Nanobody variants against histidinol phosphate phosphatase

The target is histidinol phosphate phosphatase from Chloroflexota, possibly a single domain of it: MDEGRRAHVSAVSDLKDAVLLTSELNTLAHYGRAEAWQRLVDATCIQRTWGDAYGYALVATGRAEIMVDPITEVWDCDPLPVTLEEAGGTFTDWRGRPTIYGGEAIATNGMLFEQVMGLVAGTRRAGQRGQTGL

The starting binder is a nanobody, numbered sequentially along its chain: QVQLQESGGGLVQAGGSLRLSCAASGSDDDYVSRGWYRQAPGKEREQVAGILTSGRAYYADSVKGRFTISRDNDTVYLQMNSLKPEDTAVYYCAALVYIDDEYGRVYKYWGQGTQVTVSS

The predicted pose of the binder on its target:
Amino acid sequence: MDEGRRAHVSAVSDLKDAVLLTSELNTLAHYGRAEAWQRLVDATCIQRTWGDAYGYALVATGRAEIMVDPITEVWDCDPLPVTLEEAGGTFTDWRGRPTIYGGEAIATNGMLFEQVMGLVAGTRRAGQRGQTGL
Amino acid sequence: QVQLQESGGGLVQAGGSLRLSCAASGSDDDYVSRGWYRQAPGKEREQVAGILTSGRAYYADSVKGRFTISRDNDTVYLQMNSLKPEDTAVYYCAALVYIDDEYGRVYKYWGQGTQVTVSS
Repeated sequence: MDEGRRAHVSAVSDLKDAVLLTSELNTLAHYGRAEAWQRLVDATCIQRTWGDAYGYALVATGRAEIMVDPITEVWDCDPLPVTLEEAGGTFTDWRGRPTIYGGEAIATNGMLFEQVMGLVAGTRRAGQRGQTGL
Repeated sequence: QVQLQESGGGLVQAGGSLRLSCAASGSDDDYVSRGWYRQAPGKEREQVAGILTSGRAYYADSVKGRFTISRDNDTVYLQMNSLKPEDTAVYYCAALVYIDDEYGRVYKYWGQGTQVTVSS
């Protein structure tokens, strides 16, 4: 029984010390999430881009704290909830629902979850009555 | 409107255990998460544990392995084992609610708190 170590999220509990990830910067503006992204950027220490499953693996292994994607495919997300949850973190859509079917995703180290939700909620939806694309 | 009521606090010697309960009433299907916070004298309120609607729990490092959060219907529990004097605080339960309206806002509701005192 020489099993490897379990993946483990970081213990960072303050956004100012957090590493923030996203897959592609272009998609944030395209899907109406640029203001939420900017609030996260302003609150966090370092921002990087890592695509596909790799950014989520960095959160699960404690190398980063937050991964957000404004557009996801179900098959790209299929293993992620178990991976994040077994590491002690969270995987949700941008409304905080623990689902792979939301078409968008947020992973955190757990202790930052409610702080992240406070920054992403209300910014895009505060746009009046769906005035997206103007 | 969500109303939260804590119970189960008290005085316990170091190394002991307590189980806190938090009953919720009012609006109940919009919860994003439920959790426990604590505030020691002269300190800021801090989260010690949270639980998502899926049952997925997360913890502050200071309580990992000692505290367990769980949910049974509208009641959330915090099982606190191996208590230390540093755990002395008022414990508040909280509910995070997402309102899916044109503003998409997140609201946090608080209980009134229950005192936990751990004597050395």

All structures and binding effects here are computed, not measured.

1. Q: Is the Y58P variant expected to bind the target less well than the parent sequence, meaning the best design so far? A: Yes, much weaker binding is predicted. In CDR2, the binder's Y58 rests against target residues T90, G110, M111 and F113. With proline there, the complex cannot be modelled with confidence. Proline removes the broad aromatic face and constrains the backbone, and either could explain the loss.

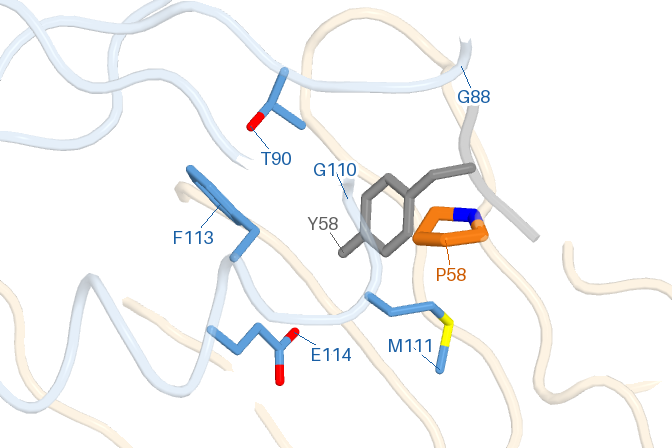
Y58P near target T90, G110, M111 and F113, with the old side chain gray, the new one orange and the target's residues blue. Only one of the repeated predictions is pictured each time, with dashes for its possible hydrogen bonds; the discussion ignores those that don't recur across predictions.

2. Q: Does Y103M reduce predicted binding to the target? A: No, predicted binding holds. The binder's Y103, in CDR3, only grazes target G122. Methionine brushes G122 and T123 just as lightly, although the binder's placement shifts. The aromatic ring seems to contribute little at this edge of the interface. With nothing gained, the parent sequence stays.

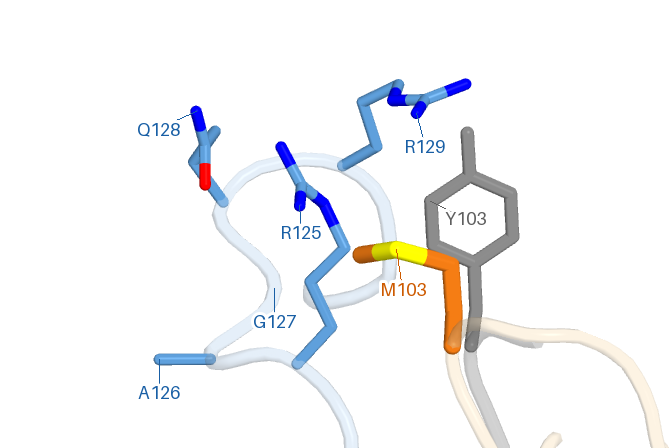
Y103M with the target stretch from R125 to R129.

3. Q: After T53S+A57P, is the binder predicted to attach to the target better than before? A: Yes, it is predicted to attach better, and this variant becomes the parent sequence. Both replacements lie in CDR2. Position 53 skims target P98 as either threonine or serine, and position 57 has no lasting contact with the target before or after, so the contacts do not explain the gain. Proline might steady the loop, but this variant cannot separate the two replacements.

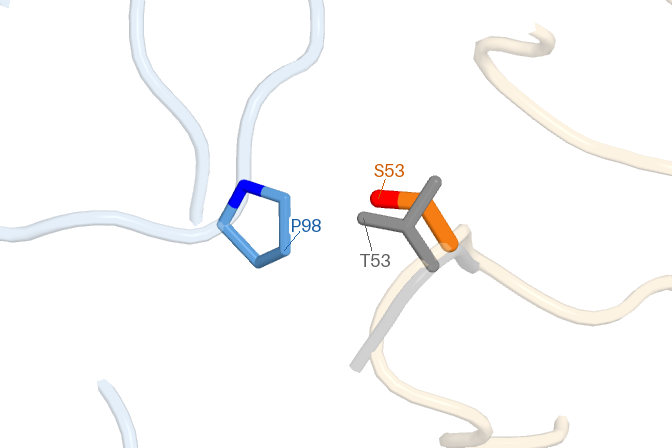
T53S beside target P98.

4. Q: Is the Y98S variant expected to keep, gain or lose binding to the target? A: It is expected to lose a great deal. The binder's Y98, in CDR3, lies against target R95, whereas serine makes only glancing contact with R95 and R97. Elsewhere, binder D101 gains a backbone hydrogen bond to target R95, and binder Y103 settles against target G122, but these do not compensate. An aromatic ring offers arginine a broad surface, which serine is probably too small to replace.

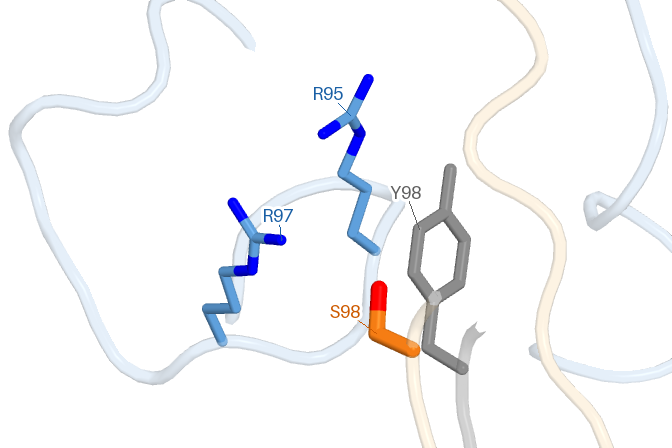
Y98S with target R95 and R97.

5. Q: Is V106N predicted to be harmful or helpful to the complex with the target? A: Harmful. The binder's V106, in CDR3, makes nonpolar contact with target A121, and asparagine trades this for a hydrogen bond to the backbone of target M117. Binder R56 gains a salt bridge with target E85, but binder D100 loses its bridge with target R95, and binder A60 comes away from target M111. This spot appears to suit a nonpolar side chain, though the distant changes may share the blame.

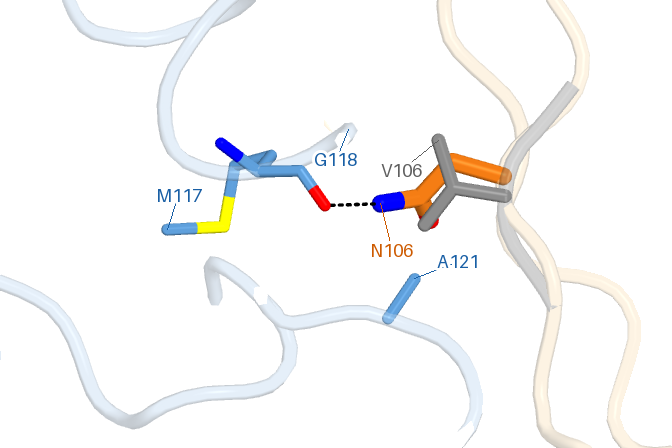
V106N with target M117, G118 and A121.

6. Q: Is the Y58W variant expected to bind less well than the parent sequence? A: No, better binding is predicted, and Y58W is carried forward. In the current parent sequence, Y58 touches target T90, G110 and F113. Tryptophan keeps these contacts, reaches M111 and hydrogen bonds to the backbone of G110. Nearby, binder S33 now meets target F113, and binder L52 meets target T92. The larger ring probably covers this patch more fully, while its NH can donate a bond to a backbone carbonyl.

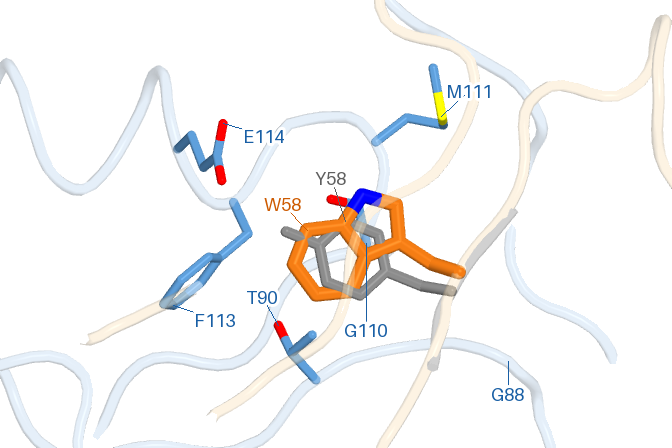
Y58W with target T90, G110, M111 and F113.

7. Q: Does W58L reduce predicted binding to the target? A: Yes, sharply, and tryptophan stays. The binder's W58 spans target T90, G110, M111 and F113 and bonds to the G110 backbone, while the leucine variant yields no reliable bound structure. Leucine is hydrophobic, but it is neither flat nor able to hydrogen bond through its side chain. Taken with proline, tyrosine and tryptophan, it suggests that this position needs a large aromatic ring.

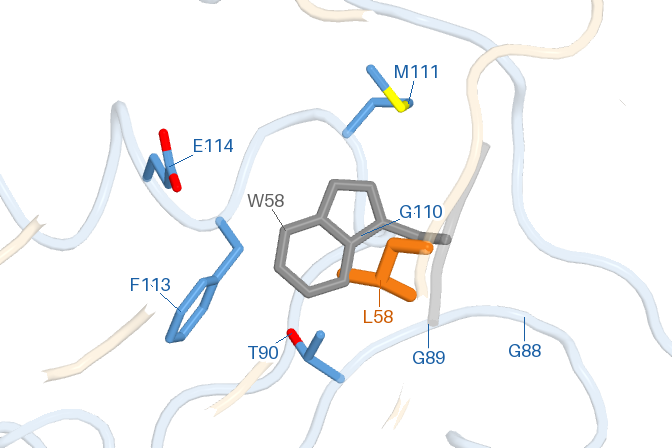
W58L with target T90, G110, M111 and F113.

8. Q: After S33Q+R105I, is the binder predicted to attach better than before? A: No, it is predicted to attach far less well. The binder's S33, in CDR1, sits against target F113 and hydrogen bonds to E114, while its R105, in CDR3, has no persistent contact. The variant's position on the target is uncertain. Glutamine may be too long for the space that serine occupies, but an effect of isoleucine on CDR3 cannot be excluded.

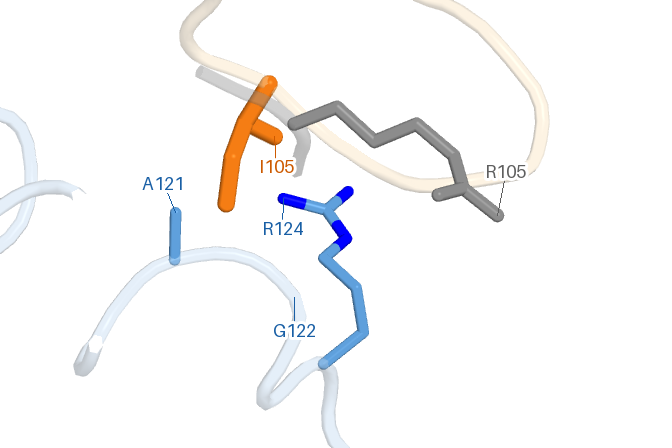
R105I near target A121, G122 and R124, with the variant laid onto the earlier design's pose.

9. Q: Is the Y59H+D100P variant expected to keep, gain or lose binding? A: It is expected to lose heavily. The binder's Y59, in CDR2, is only in slight contact with target M111, whereas its D100, in CDR3, forms salt bridges with target R95 and R124. No dependable complex emerges for the variant. Proline removes the negative charge that pairs with those arginines and could bend the loop, making it the likelier cause, although neither replacement is tested alone.

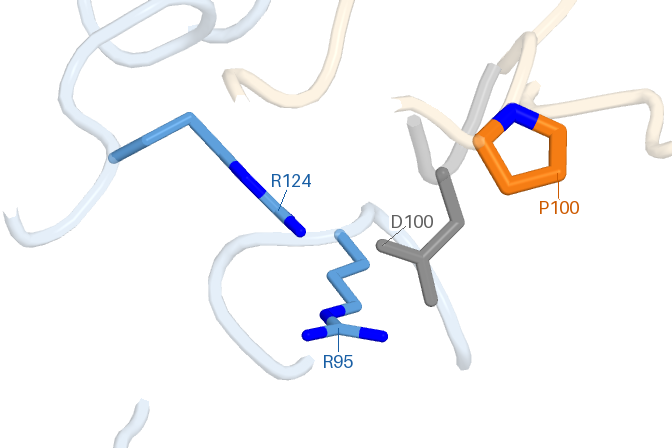
D100P near target R95 and R124, with the variant superimposed on the earlier design's pose.

10. Q: Is Y98W+E102G predicted to be harmful or helpful to the complex? A: Very harmful. Both replacements are in CDR3, where the binder's Y98 leans on target R95 and its E102 has no regular partner on the target. The variant cannot be placed with confidence. Tryptophan may fit poorly where tyrosine sits, or glycine may loosen the loop. The two effects cannot be told apart here.

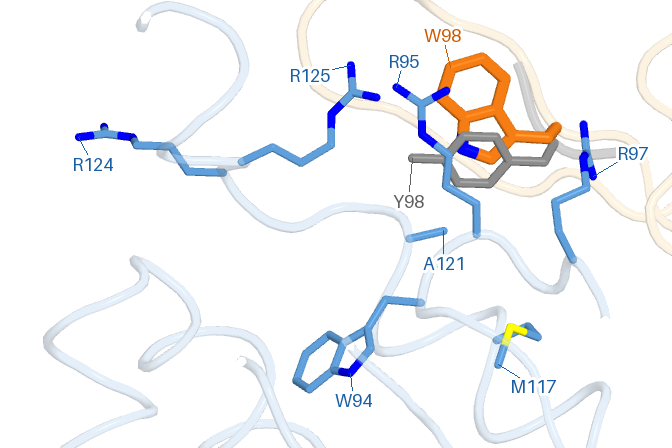
Y98W with target W94, R95, R97 and R124.

11. Q: Is the L52I variant expected to bind less well than the parent sequence? A: Yes, far weaker binding is predicted. The binder's L52, in CDR2, nestles against target T90, T92 and F113, and with isoleucine no convincing arrangement is found. The two side chains match in size and are both hydrophobic, but isoleucine branches closer to the backbone. Exact shape therefore seems to matter at this position.

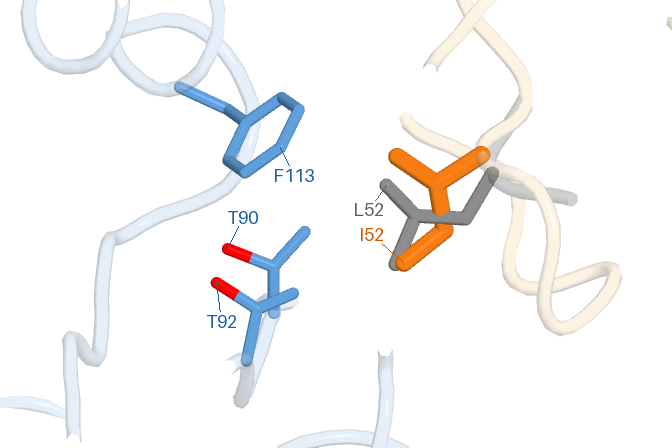
L52I near target T90, T92 and F113, with the variant overlaid on the earlier design's pose.

12. Q: Does E102W reduce predicted binding to the target? A: Yes, greatly. The binder's E102 makes no sustained contact with the target, yet the tryptophan variant has no well-defined way of binding. Lost contacts do not explain this. A bulky ring might disturb CDR3, or the negative charge might be useful near the target's arginines, an idea that would also fit the earlier variant containing E102G.

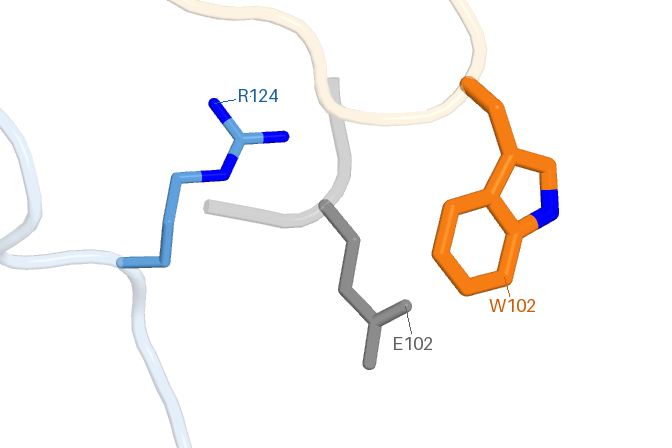
E102W near target R124, with the variant laid onto the earlier design's pose.

13. Q: After R56N, is the binder predicted to attach better than before? A: Yes, it is predicted to attach much better, and this variant becomes the parent sequence. The binder's R56, in CDR2, lies against target E85 without a salt bridge in the preceding design. Asparagine keeps that contact and adds a hydrogen bond to the backbone of target G89. A short amide plausibly fits this loop better than a long, flexible arginine, even with an acidic residue close by.

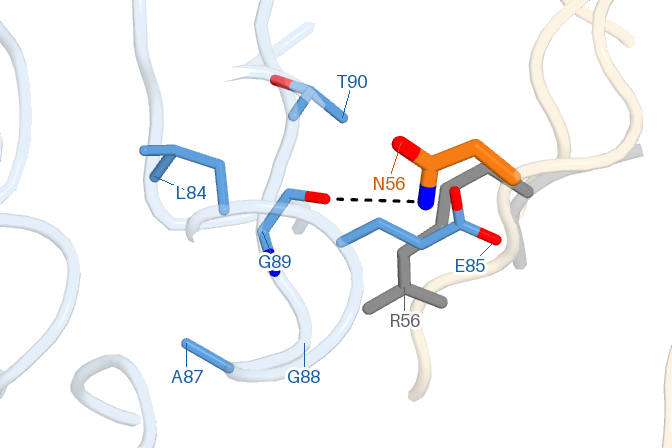
R56N with target E85, G88, G89 and T90.

14. Q: Is the V32L variant expected to keep, gain or lose binding? A: It is expected to lose binding, so valine stays. The binder's V32, in CDR1, touches target G96 and F113, whereas leucine retains only G96. Although leucine is larger, its different branching apparently directs it away from the phenylalanine ring. Extra hydrophobic bulk does not guarantee extra contact.

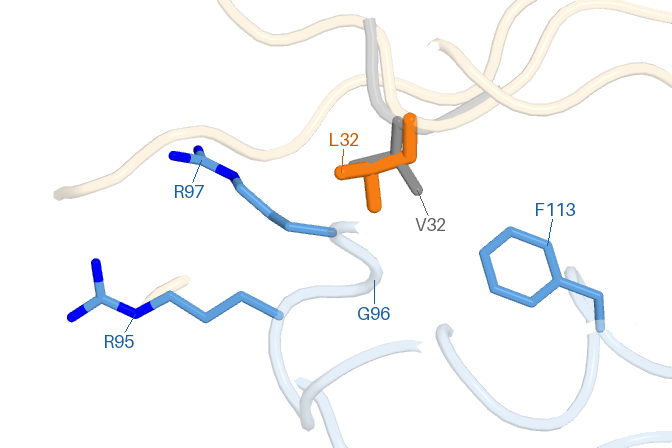
V32L with target G96 and F113.

15. Q: Is S53T predicted to be harmful or helpful to the complex? A: Neither; it is roughly neutral, and the parent sequence keeps serine. Both residues just brush target P98, and a new hydrogen bond from the binder's framework Q47 to the backbone of target M111 brings no clear benefit. Since restoring threonine changes so little, A57P probably supplied the gain in variant 3, though the binder has changed since then.

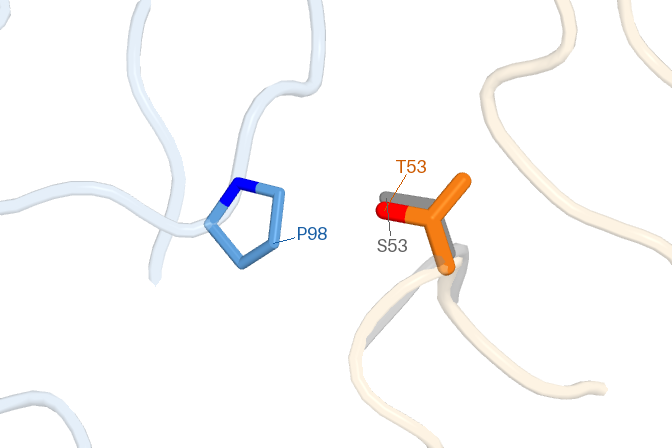
S53T beside target P98.

16. Q: Is the S33R+Y103H variant expected to bind less well than the parent sequence? A: Yes, much weaker binding is predicted. The binder's S33 contacts target F113 and hydrogen bonds to E114, while its Y103 only skirts target A121 through R124. The variant gives no trustworthy complex. Arginine could in principle pair with E114, but it may crowd the site. Position 103 tolerated methionine, and both variants that enlarge position 33 fare badly, which points toward S33R without isolating it.

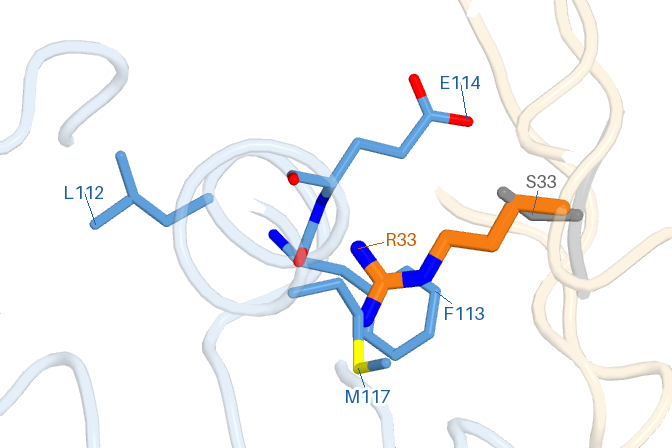
S33R near target F113 and E114, with the variant superimposed on the earlier design's pose.

The best design overall is variant 13, which carries T53S+R56N+A57P+Y58W. It is predicted to bind far better than the starting nanobody, with a confidently modelled interface.

Its sequence is: QVQLQESGGGLVQAGGSLRLSCAASGSDDDYVSRGWYRQAPGKEREQVAGILSSGNPWYADSVKGRFTISRDNDTVYLQMNSLKPEDTAVYYCAALVYIDDEYGRVYKYWGQGTQVTVSS

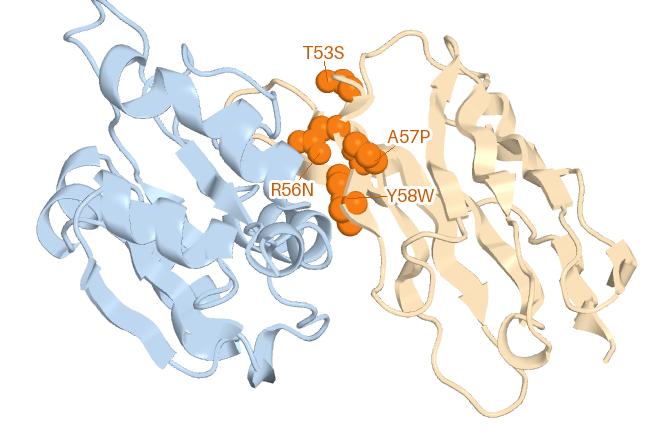
The whole final complex, with the target pale blue, the binder pale orange and the side chains that differ from the start as orange spheres.

What does this target want from a binder? The predictions favor close, well-shaped cover of the patch around target T90, G110, M111 and F113. On the binder, that means a large aromatic residue at 58, with tryptophan the best of those tried, leucine at 52 and valine at 32. They also favor a short amide at 56 that can reach the backbone of target G89, and probably proline at 57.

Target E114 takes hydrogen bonds from binder S33 and framework Y37, and a salt bridge from K108. The last two residues are never varied, so their importance is inferred from contacts alone. Toward target R95 and R124, the predictions favor keeping the binder's tyrosine at 98 and, less certainly, aspartate at 100. Target M117 and A121 appear to suit a nonpolar residue such as binder V106.

The predictions argue against proline or leucine at binder position 58, altered branching at 32 or 52, serine at 98, asparagine at 106, tryptophan at 102 and probably long side chains at 33. Positions 53 and 103 accept the single replacements tried there. Throughout, an added hydrogen bond looks most useful when the existing close contacts survive alongside it.